# Reading an interface: a minibinder for a phage tail protein

Our target is a phage tail protein from Companilactobacillus, possibly just one domain of it. Every structure and binding outcome here is a computed prediction, with no assay behind it.

Target sequence: MSKTQATITFLGKKRIIKKSVKNFRLALEFQKKDVLTQKQSHVKMNEYKELADSDLGNEDNYSAIVDATASLTDISIEQINASLEFIQETLNLSDAEFTKLEELSNEEVAATTAKISNLITNDDTDPKK

Starting design: SDEEKAEELLKKIKKNLKKIKKKYDDLLKSDDDDENFFVKLPEEILKIILETFKLIKAYVILKKKM

Structure prediction before any mutation:
């Protein structure tokens, strides 16, 4: 039988994650955003790489690098915001707890999103009947 | 001189761009990403990209003075 909830320890507290339709939707929305931003980042990185061999004395070329930098930064901010929102909504974080979440490293945030997403979408608890 | 400074900035920019290219190419080669297709951009690479933007900004400001 599948469990109706999972638990995670985050910011020193044991927290309950319901395997609800709401949380399943949130996990799918995050997974979709994560894939789309990775695709966008890859496309923009390929553009950036081609400019590395260009004549940077030409204004058009360094302008293009600046534009690609802005795009890559926007994509990264979008990924961060999606991750923070996902954690806040699935763990029902207070404003004070969200402030502490924002002080974590990028790696810690990514690990937390992956753990929560897997807890919601994976069903590894299939006991024999 | 301003011209020597501008040339030094351009060299640093080119060095960073080649470093970014190599690190990203290595990232794509060193994992099964051809099979996964996409990789999250590492914070390390983004930091070098942002440093390069700072150098480009300095270069543009200096070129306008010349």
């Amino acid at each position: 039988m599948s469990k109706t909830q999972a638990t995670i320890t985050f910011l020193g507290k044991k927290r309950i994650i319901k395997k609800s339709v709401k949380n399943f939707r949130l996990a799918l929305e995050f997974q979709k955003k994560d894939v789309l931003t990775q695709k966008q980042s890859h496309v923009k990185m390929n553009e950036y790489k081609e400019l590395a061999d260009s004549d940077l004395g030409n204004e058009d070329n360094y302008s293009a690098i600046v534009d690609a930098t802005a795009s890559l930064t926007d994509i990264s901010i979008e990924q961060i915001n999606a991750s923070l929102e996902f954690i806040q909504e699935t763990l029902n974080l207070s404003d004070a707890e969200f402030t502490k979440l924002e002080e974590l490293s990028n790696e810690e945030v990514a690990a937390t999103t992956a753990k929560i997403s897997n807890l919601i979408t994976n069903d590894d608890t299939d006991p024999k009947k | 001189s301003d011209e020597e400074k501008a040339e030094e900035l351009l060299k640093k920019i080119k060095k960073n761009l080649k470093k970014i290219k190599k690190k990203y190419d290595d990232l794509l080669k060193s994992d099964d990403d051809d099979e996964n297709f996409f990789v999250k951009l590492p914070e390390e690479i983004l930091k070098i990209i942002l440093e390069t933007f700072k150098l480009i900004k300095a270069y543009v400001i200096l070129k306008k003075k010349m």

The binder has 66 residues and lays two helices against a mostly helical surface. On helix 1, L10, K14, L17 and I20 cover a patch formed by target Y48, A52, L56 and I65. Further along, binder Y24 hydrogen-bonds to target H42, while binder K21 and D25 form salt bridges with target D53 and K49, respectively.

On helix 2, L41, I49, F53, I56, Y59 and V60 follow a largely nonpolar strip running from target M45 past T69, V66 and I65 to Y62. Binder K40 pairs with target D34.

Each step makes one or more swaps in the binder and compares the result with the working design, the best so far.

## 1. V39F

If you make V39F, predicted binding goes down. Binder V39, on helix 2, only grazes target Q38, and phenylalanine does the same. The larger ring finds no new partner, though the contacts do not explain the decline. Valine stays.

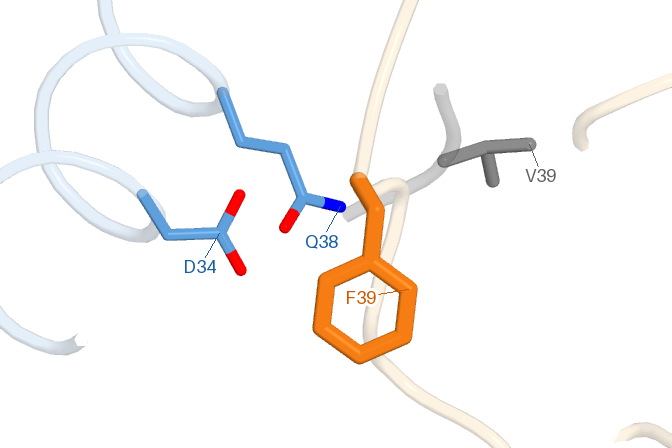
V39F near target D34 and Q38, with the old binder laid onto the new pose; in close-ups the old side chain is gray, the new one orange and target residues blue. Only one of the repeated predictions is pictured each time, with dashes for its possible hydrogen bonds; a bond that most other predictions lack is treated as absent in the text.

## 2. L41D

Binding after L41D is predicted to be much weaker. Binder L41, on helix 2, rests against target M45, and with aspartate the complex has no reliable modelled arrangement. A charge is probably too costly to bury beside methionine. We discard the swap.

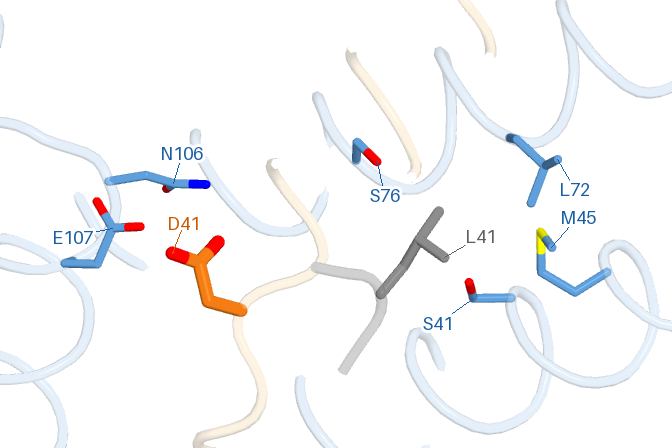
L41D laid onto the earlier design's pose, near target S41, M45, L72, S76, N106 and E107.

## 3. P42A

With P42A, predicted binding goes up. The helix 2 proline has no persistent contact, and alanine merely brushes target S76, but the whole binder shifts. Binder F37 now packs against target Q38, and binder F38 against target T37 and Q79. Binder K21 loses its salt bridge, Y24 leaves target K49, and K40 leaves target Q38.

Proline lacks a backbone NH and strains helices, so removing it may let this stretch settle differently. P42A enters the working design.

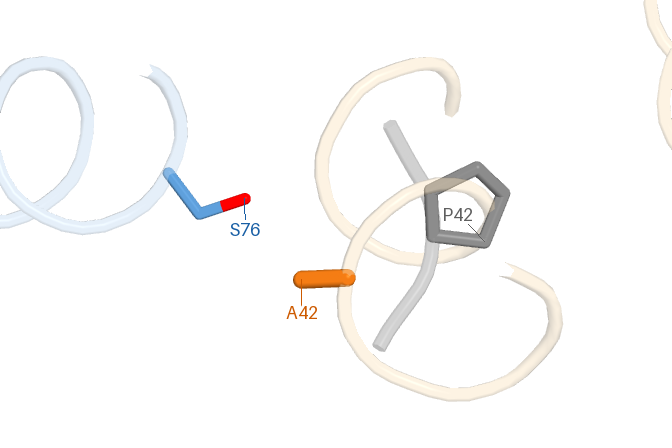
P42A beside target S76, with the old binder laid onto the new pose.

## 4. I56L

I56L probably makes a worse binder, according to the prediction. Binder I56, on helix 2, sits against target Y62 and I65. Leucine keeps these and reaches target L56, which binder I13 stops touching. The new branching may disturb neighboring packing, but the contacts give no clear cause. Isoleucine remains.

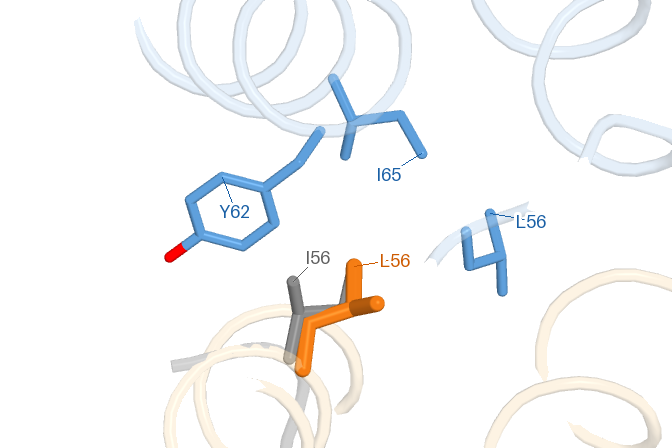
I56L among target L56, Y62 and I65.

## 5. L46K

If L46K is introduced, the predicted verdict is severe impairment. Binder L46, on helix 2, covers target L72 and T73. With lysine, no dependable pose emerges, plausibly because a charged group lands on a surface suited to hydrocarbon. We keep leucine.

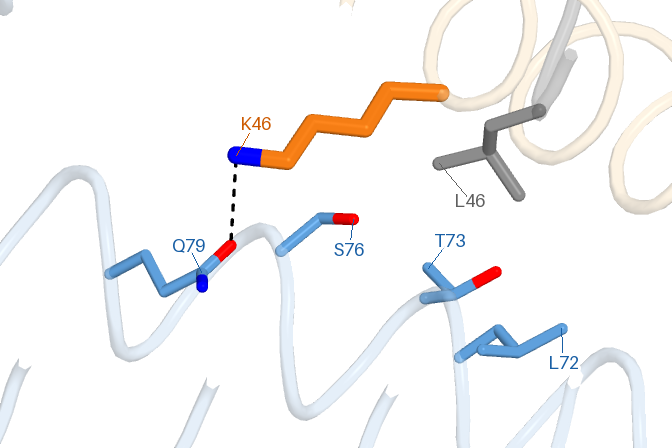
L46K near target L72, T73, S76 and Q79.

## 6. L10F+I49L

The predicted affinity of L10F+I49L trails far behind that of the working design. Binder L10, on helix 1, now only skims target L56, whereas I49, on helix 2, nestles against target M45, Y48 and T69. The variant has no trustworthy placement. Its central location makes position 49 a suspect, but the swaps cannot be separated. Both are dropped.

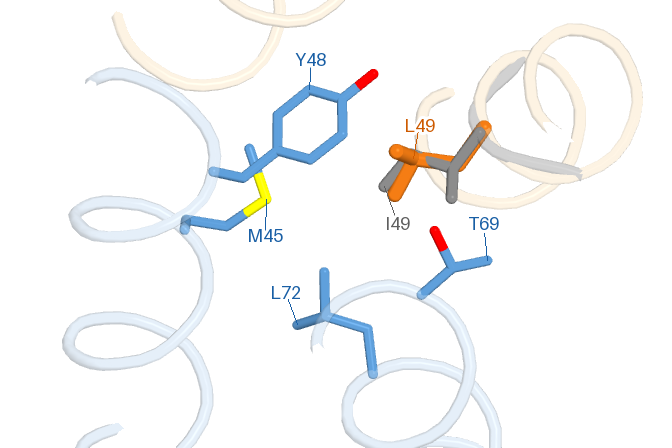
I49L among target M45, Y48, T69 and L72.

## 7. K14I+D34E

Make K14I+D34E, and expected binding falls. Binder K14, on helix 1, lightly touches target A52 and D53, and the binder's loop residue D34 grazes target Q38. Neither replacement holds a contact. Removing a positive charge near target D53 might matter, though such faint contacts explain little. Neither swap is kept.

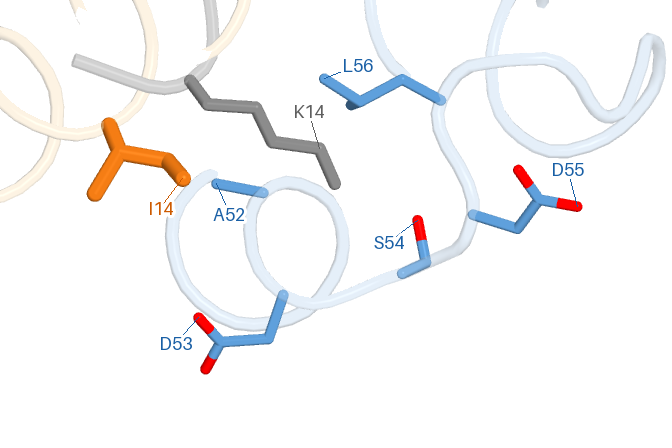
K14I near target A52, D53, S54, D55 and L56.

## 8. Y59F+V60L

Modelled binding after Y59F+V60L is much weaker. Near the end of helix 2, binder Y59 lies on target L56 and binder V60 on target Y62. Both contacts fade after the swaps. Chemically conservative changes can evidently loosen this end, although we cannot say which is responsible. The working design stands.

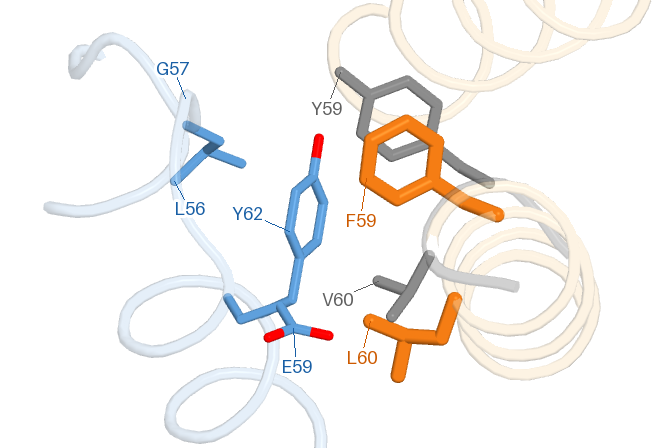
Y59F+V60L near target L56, G57, E59 and Y62.

## 9. L41F

What happens with L41F is that predicted binding rises. In the working design, binder L41 now just brushes target S41. Phenylalanine reaches target M45 and L72, and the binder's loop residue N36 gains contact with target A110.

Compare step 2: this site appears to reward a large nonpolar surface and reject a small charged one. L41F is carried forward.

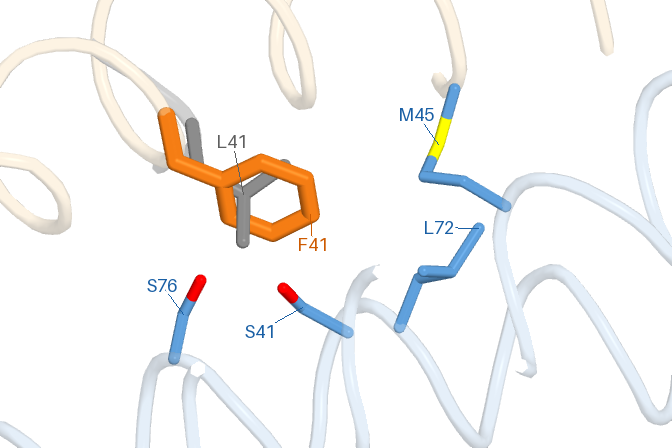
L41F among target S41, M45, L72 and S76.

## 10. F37I

The prediction marks F37I as probably a far worse binder. Binder F37, early in helix 2, lies against target Q38, and isoleucine leaves the pose unresolved. A flat ring may cover the glutamine in a way that a shorter, branched side chain cannot. Phenylalanine stays.

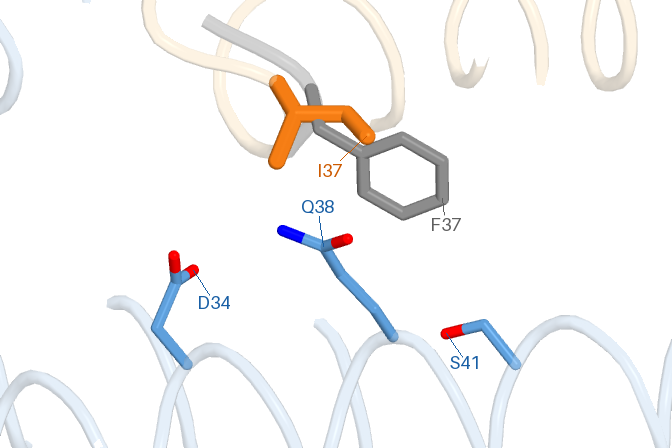
F37I near target D34, Q38 and S41.

## 11. V60M+K64Y

For V60M+K64Y, the computed verdict on binding is impairment. On helix 2, methionine preserves the contact of binder V60 with target Y62 and adds target G57. Binder position 64 has no lasting partner as either lysine or tyrosine. The contacts do not account for the loss, and we keep neither swap.

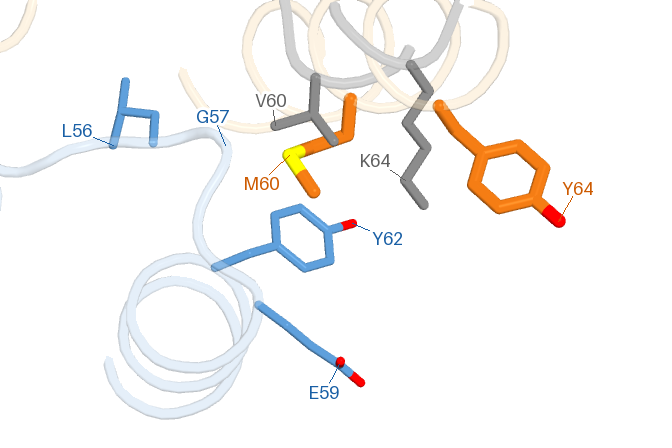
V60M+K64Y near target L56, G57, E59 and Y62.

## 12. E43Q+I49L

The affinity expected from E43Q+I49L falls far short of the working design's. Binder E43, on helix 2, hydrogen-bonds to target N106 but lies near the like-charged target E107. Binder I49 packs against target M45 and Y48.

Glutamine could in principle relieve the repulsion, yet the variant has no convincing pose. I49L is shared with step 6, which strengthens suspicion of it without isolating it. We discard the pair.

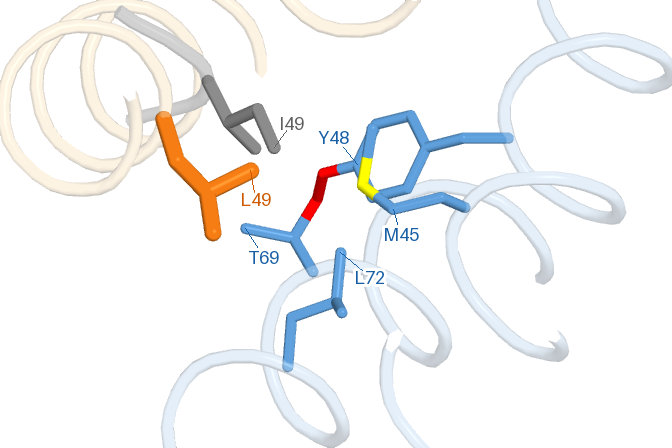
I49L beside target M45, Y48, T69 and L72.

## 13. N36D+F41Y

If you make N36D+F41Y, predicted binding stays about level. Binder position 36 loses its loop contact with target A110. At binder position 41, tyrosine gives up target M45, keeps L72, adds I75 and hydrogen-bonds to the L72 backbone. Binder E35 gains target A114, and binder F38 gains target I75.

Gains and losses may cancel, and position 41 seems to accommodate either ring. The working design is unchanged.

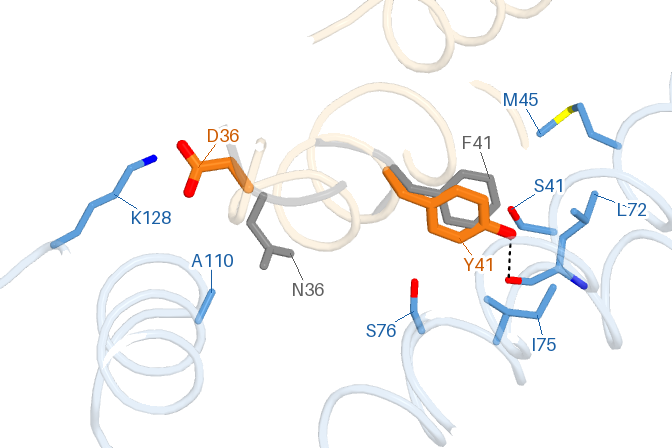
N36D+F41Y near target S41, M45, L72, I75, S76, A110 and K128.

## 14. F37T

Binding after F37T is computed to be much weaker. Threonine fails to hold target Q38, and its neighbors suffer too: binder F38 leaves target T37, and binder V39 leaves target E107. Binder E35 does gain target A114.

Together with step 10, this suggests that short, beta-branched side chains, polar or not, cannot replace the ring. F37 is retained.

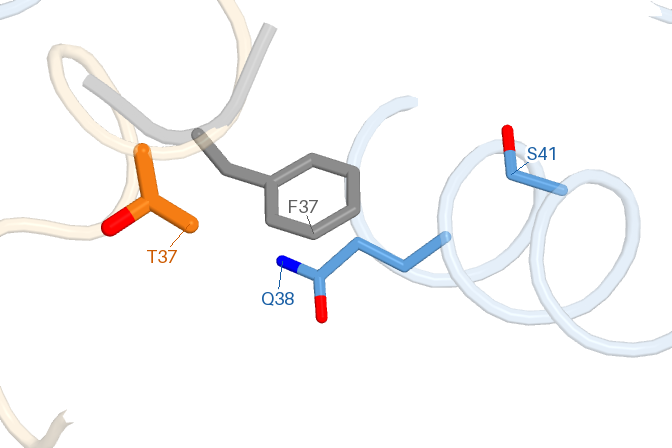
F37T beside target Q38 and S41.

## 15. L17I+F53Q

With L17I+F53Q, predicted binding improves. On helix 1, isoleucine keeps the contacts of binder L17 with target Y48 and A52. On helix 2, binder F53 packs against target Y62, V66 and T69. Glutamine gives up Y62, retains the others and hydrogen-bonds to T69.

Elsewhere, binder E35 gains target A114. Binder I13 leaves target L56, binder Y24 loses a hydrogen bond to the target H42 backbone, and binder D25 loses its salt bridge to target K49.

An amide is a plausible partner for threonine's hydroxyl, but neither swap can claim the gain alone. Both join the working design.

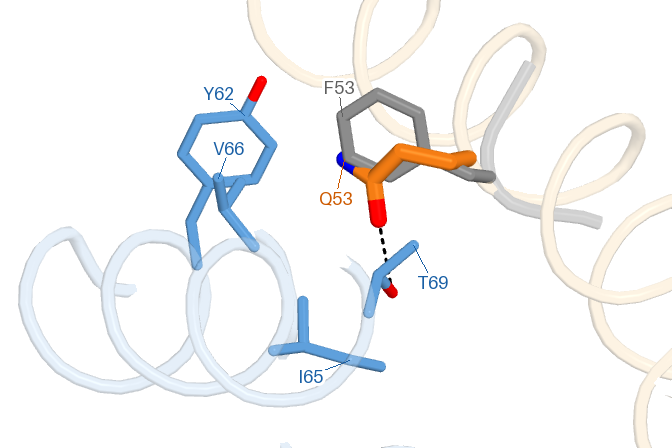
F53Q near target Y62, I65, V66 and T69.

## 16. Y59M

Y59M is probably a neutral change for predicted binding. Binder Y59 now only skims target L56 and G57, and methionine skims L56. Farther away, binder N36 gains target A110 and binder F37 gains target S41, while binder E35 loses target A114. Position 59 appears peripheral in this design, and we keep tyrosine.

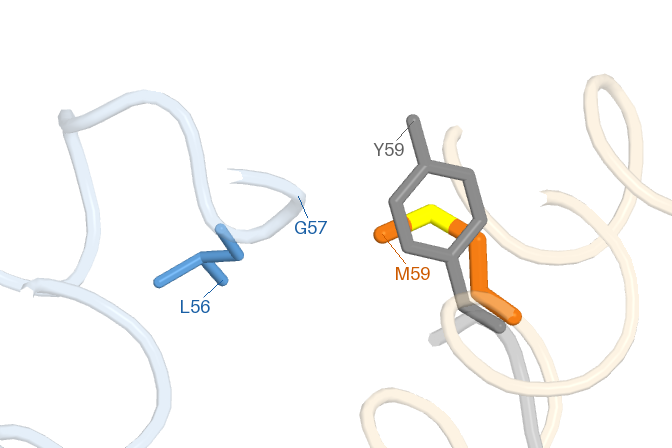
Y59M beside target L56 and G57.

## 17. F37T+Q53V

If F37T+Q53V is introduced, the predicted verdict is heavy impairment. Binder F37 rests on target Q38, while binder Q53 contacts target V66 and hydrogen-bonds to T69. The variant has no reliable pose. Valine cannot make that hydrogen bond, but F37T alone was already very damaging, so we learn little about position 53. Both swaps are dropped.

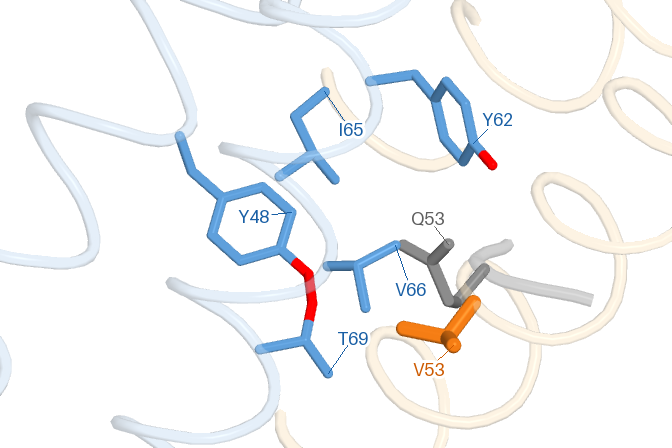
Q53V near target Y48, Y62, I65, V66 and T69.

## What this target wants

The best design comes from step 15 and carries L17I+L41F+P42A+F53Q. Its predicted binding is far better than the start's, and its interface is modelled with confidence.

Final design: SDEEKAEELLKKIKKNIKKIKKKYDDLLKSDDDDENFFVKFAEEILKIILETQKLIKAYVILKKKM

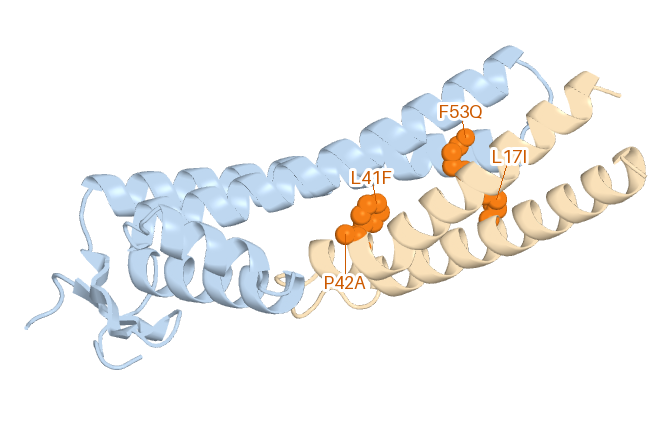
The final complex, with the target pale blue, the binder pale orange and side chains that differ from the start as orange spheres.

The predictions favor aromatic side chains early in binder helix 2: F37 against target Q38, and F41 against target M45 and L72. Binder F38 also packs here, on target T37, Q38 and Q79. Alanine is favored over proline at binder position 42.

Further along, they favor nonpolar packing: binder L46 on target L72 and T73, I49 on target M45, Y48 and T69, and I56 and V60 on target Y62. Helix 1 adds I17 and I20 against target Y48.

Polar contacts complete the modelled interface: binder K21 with target D53, Y24 with target H42, E43 with target N106, and Q53 with target T69. None of these is tested in isolation.

The predictions argue against aspartate at binder position 41, lysine at 46, short branched residues at 37, phenylalanine at 39 and leucine at 56. Leucine at 49 and larger residues at 60 also look unfavorable, though they appear only in paired swaps.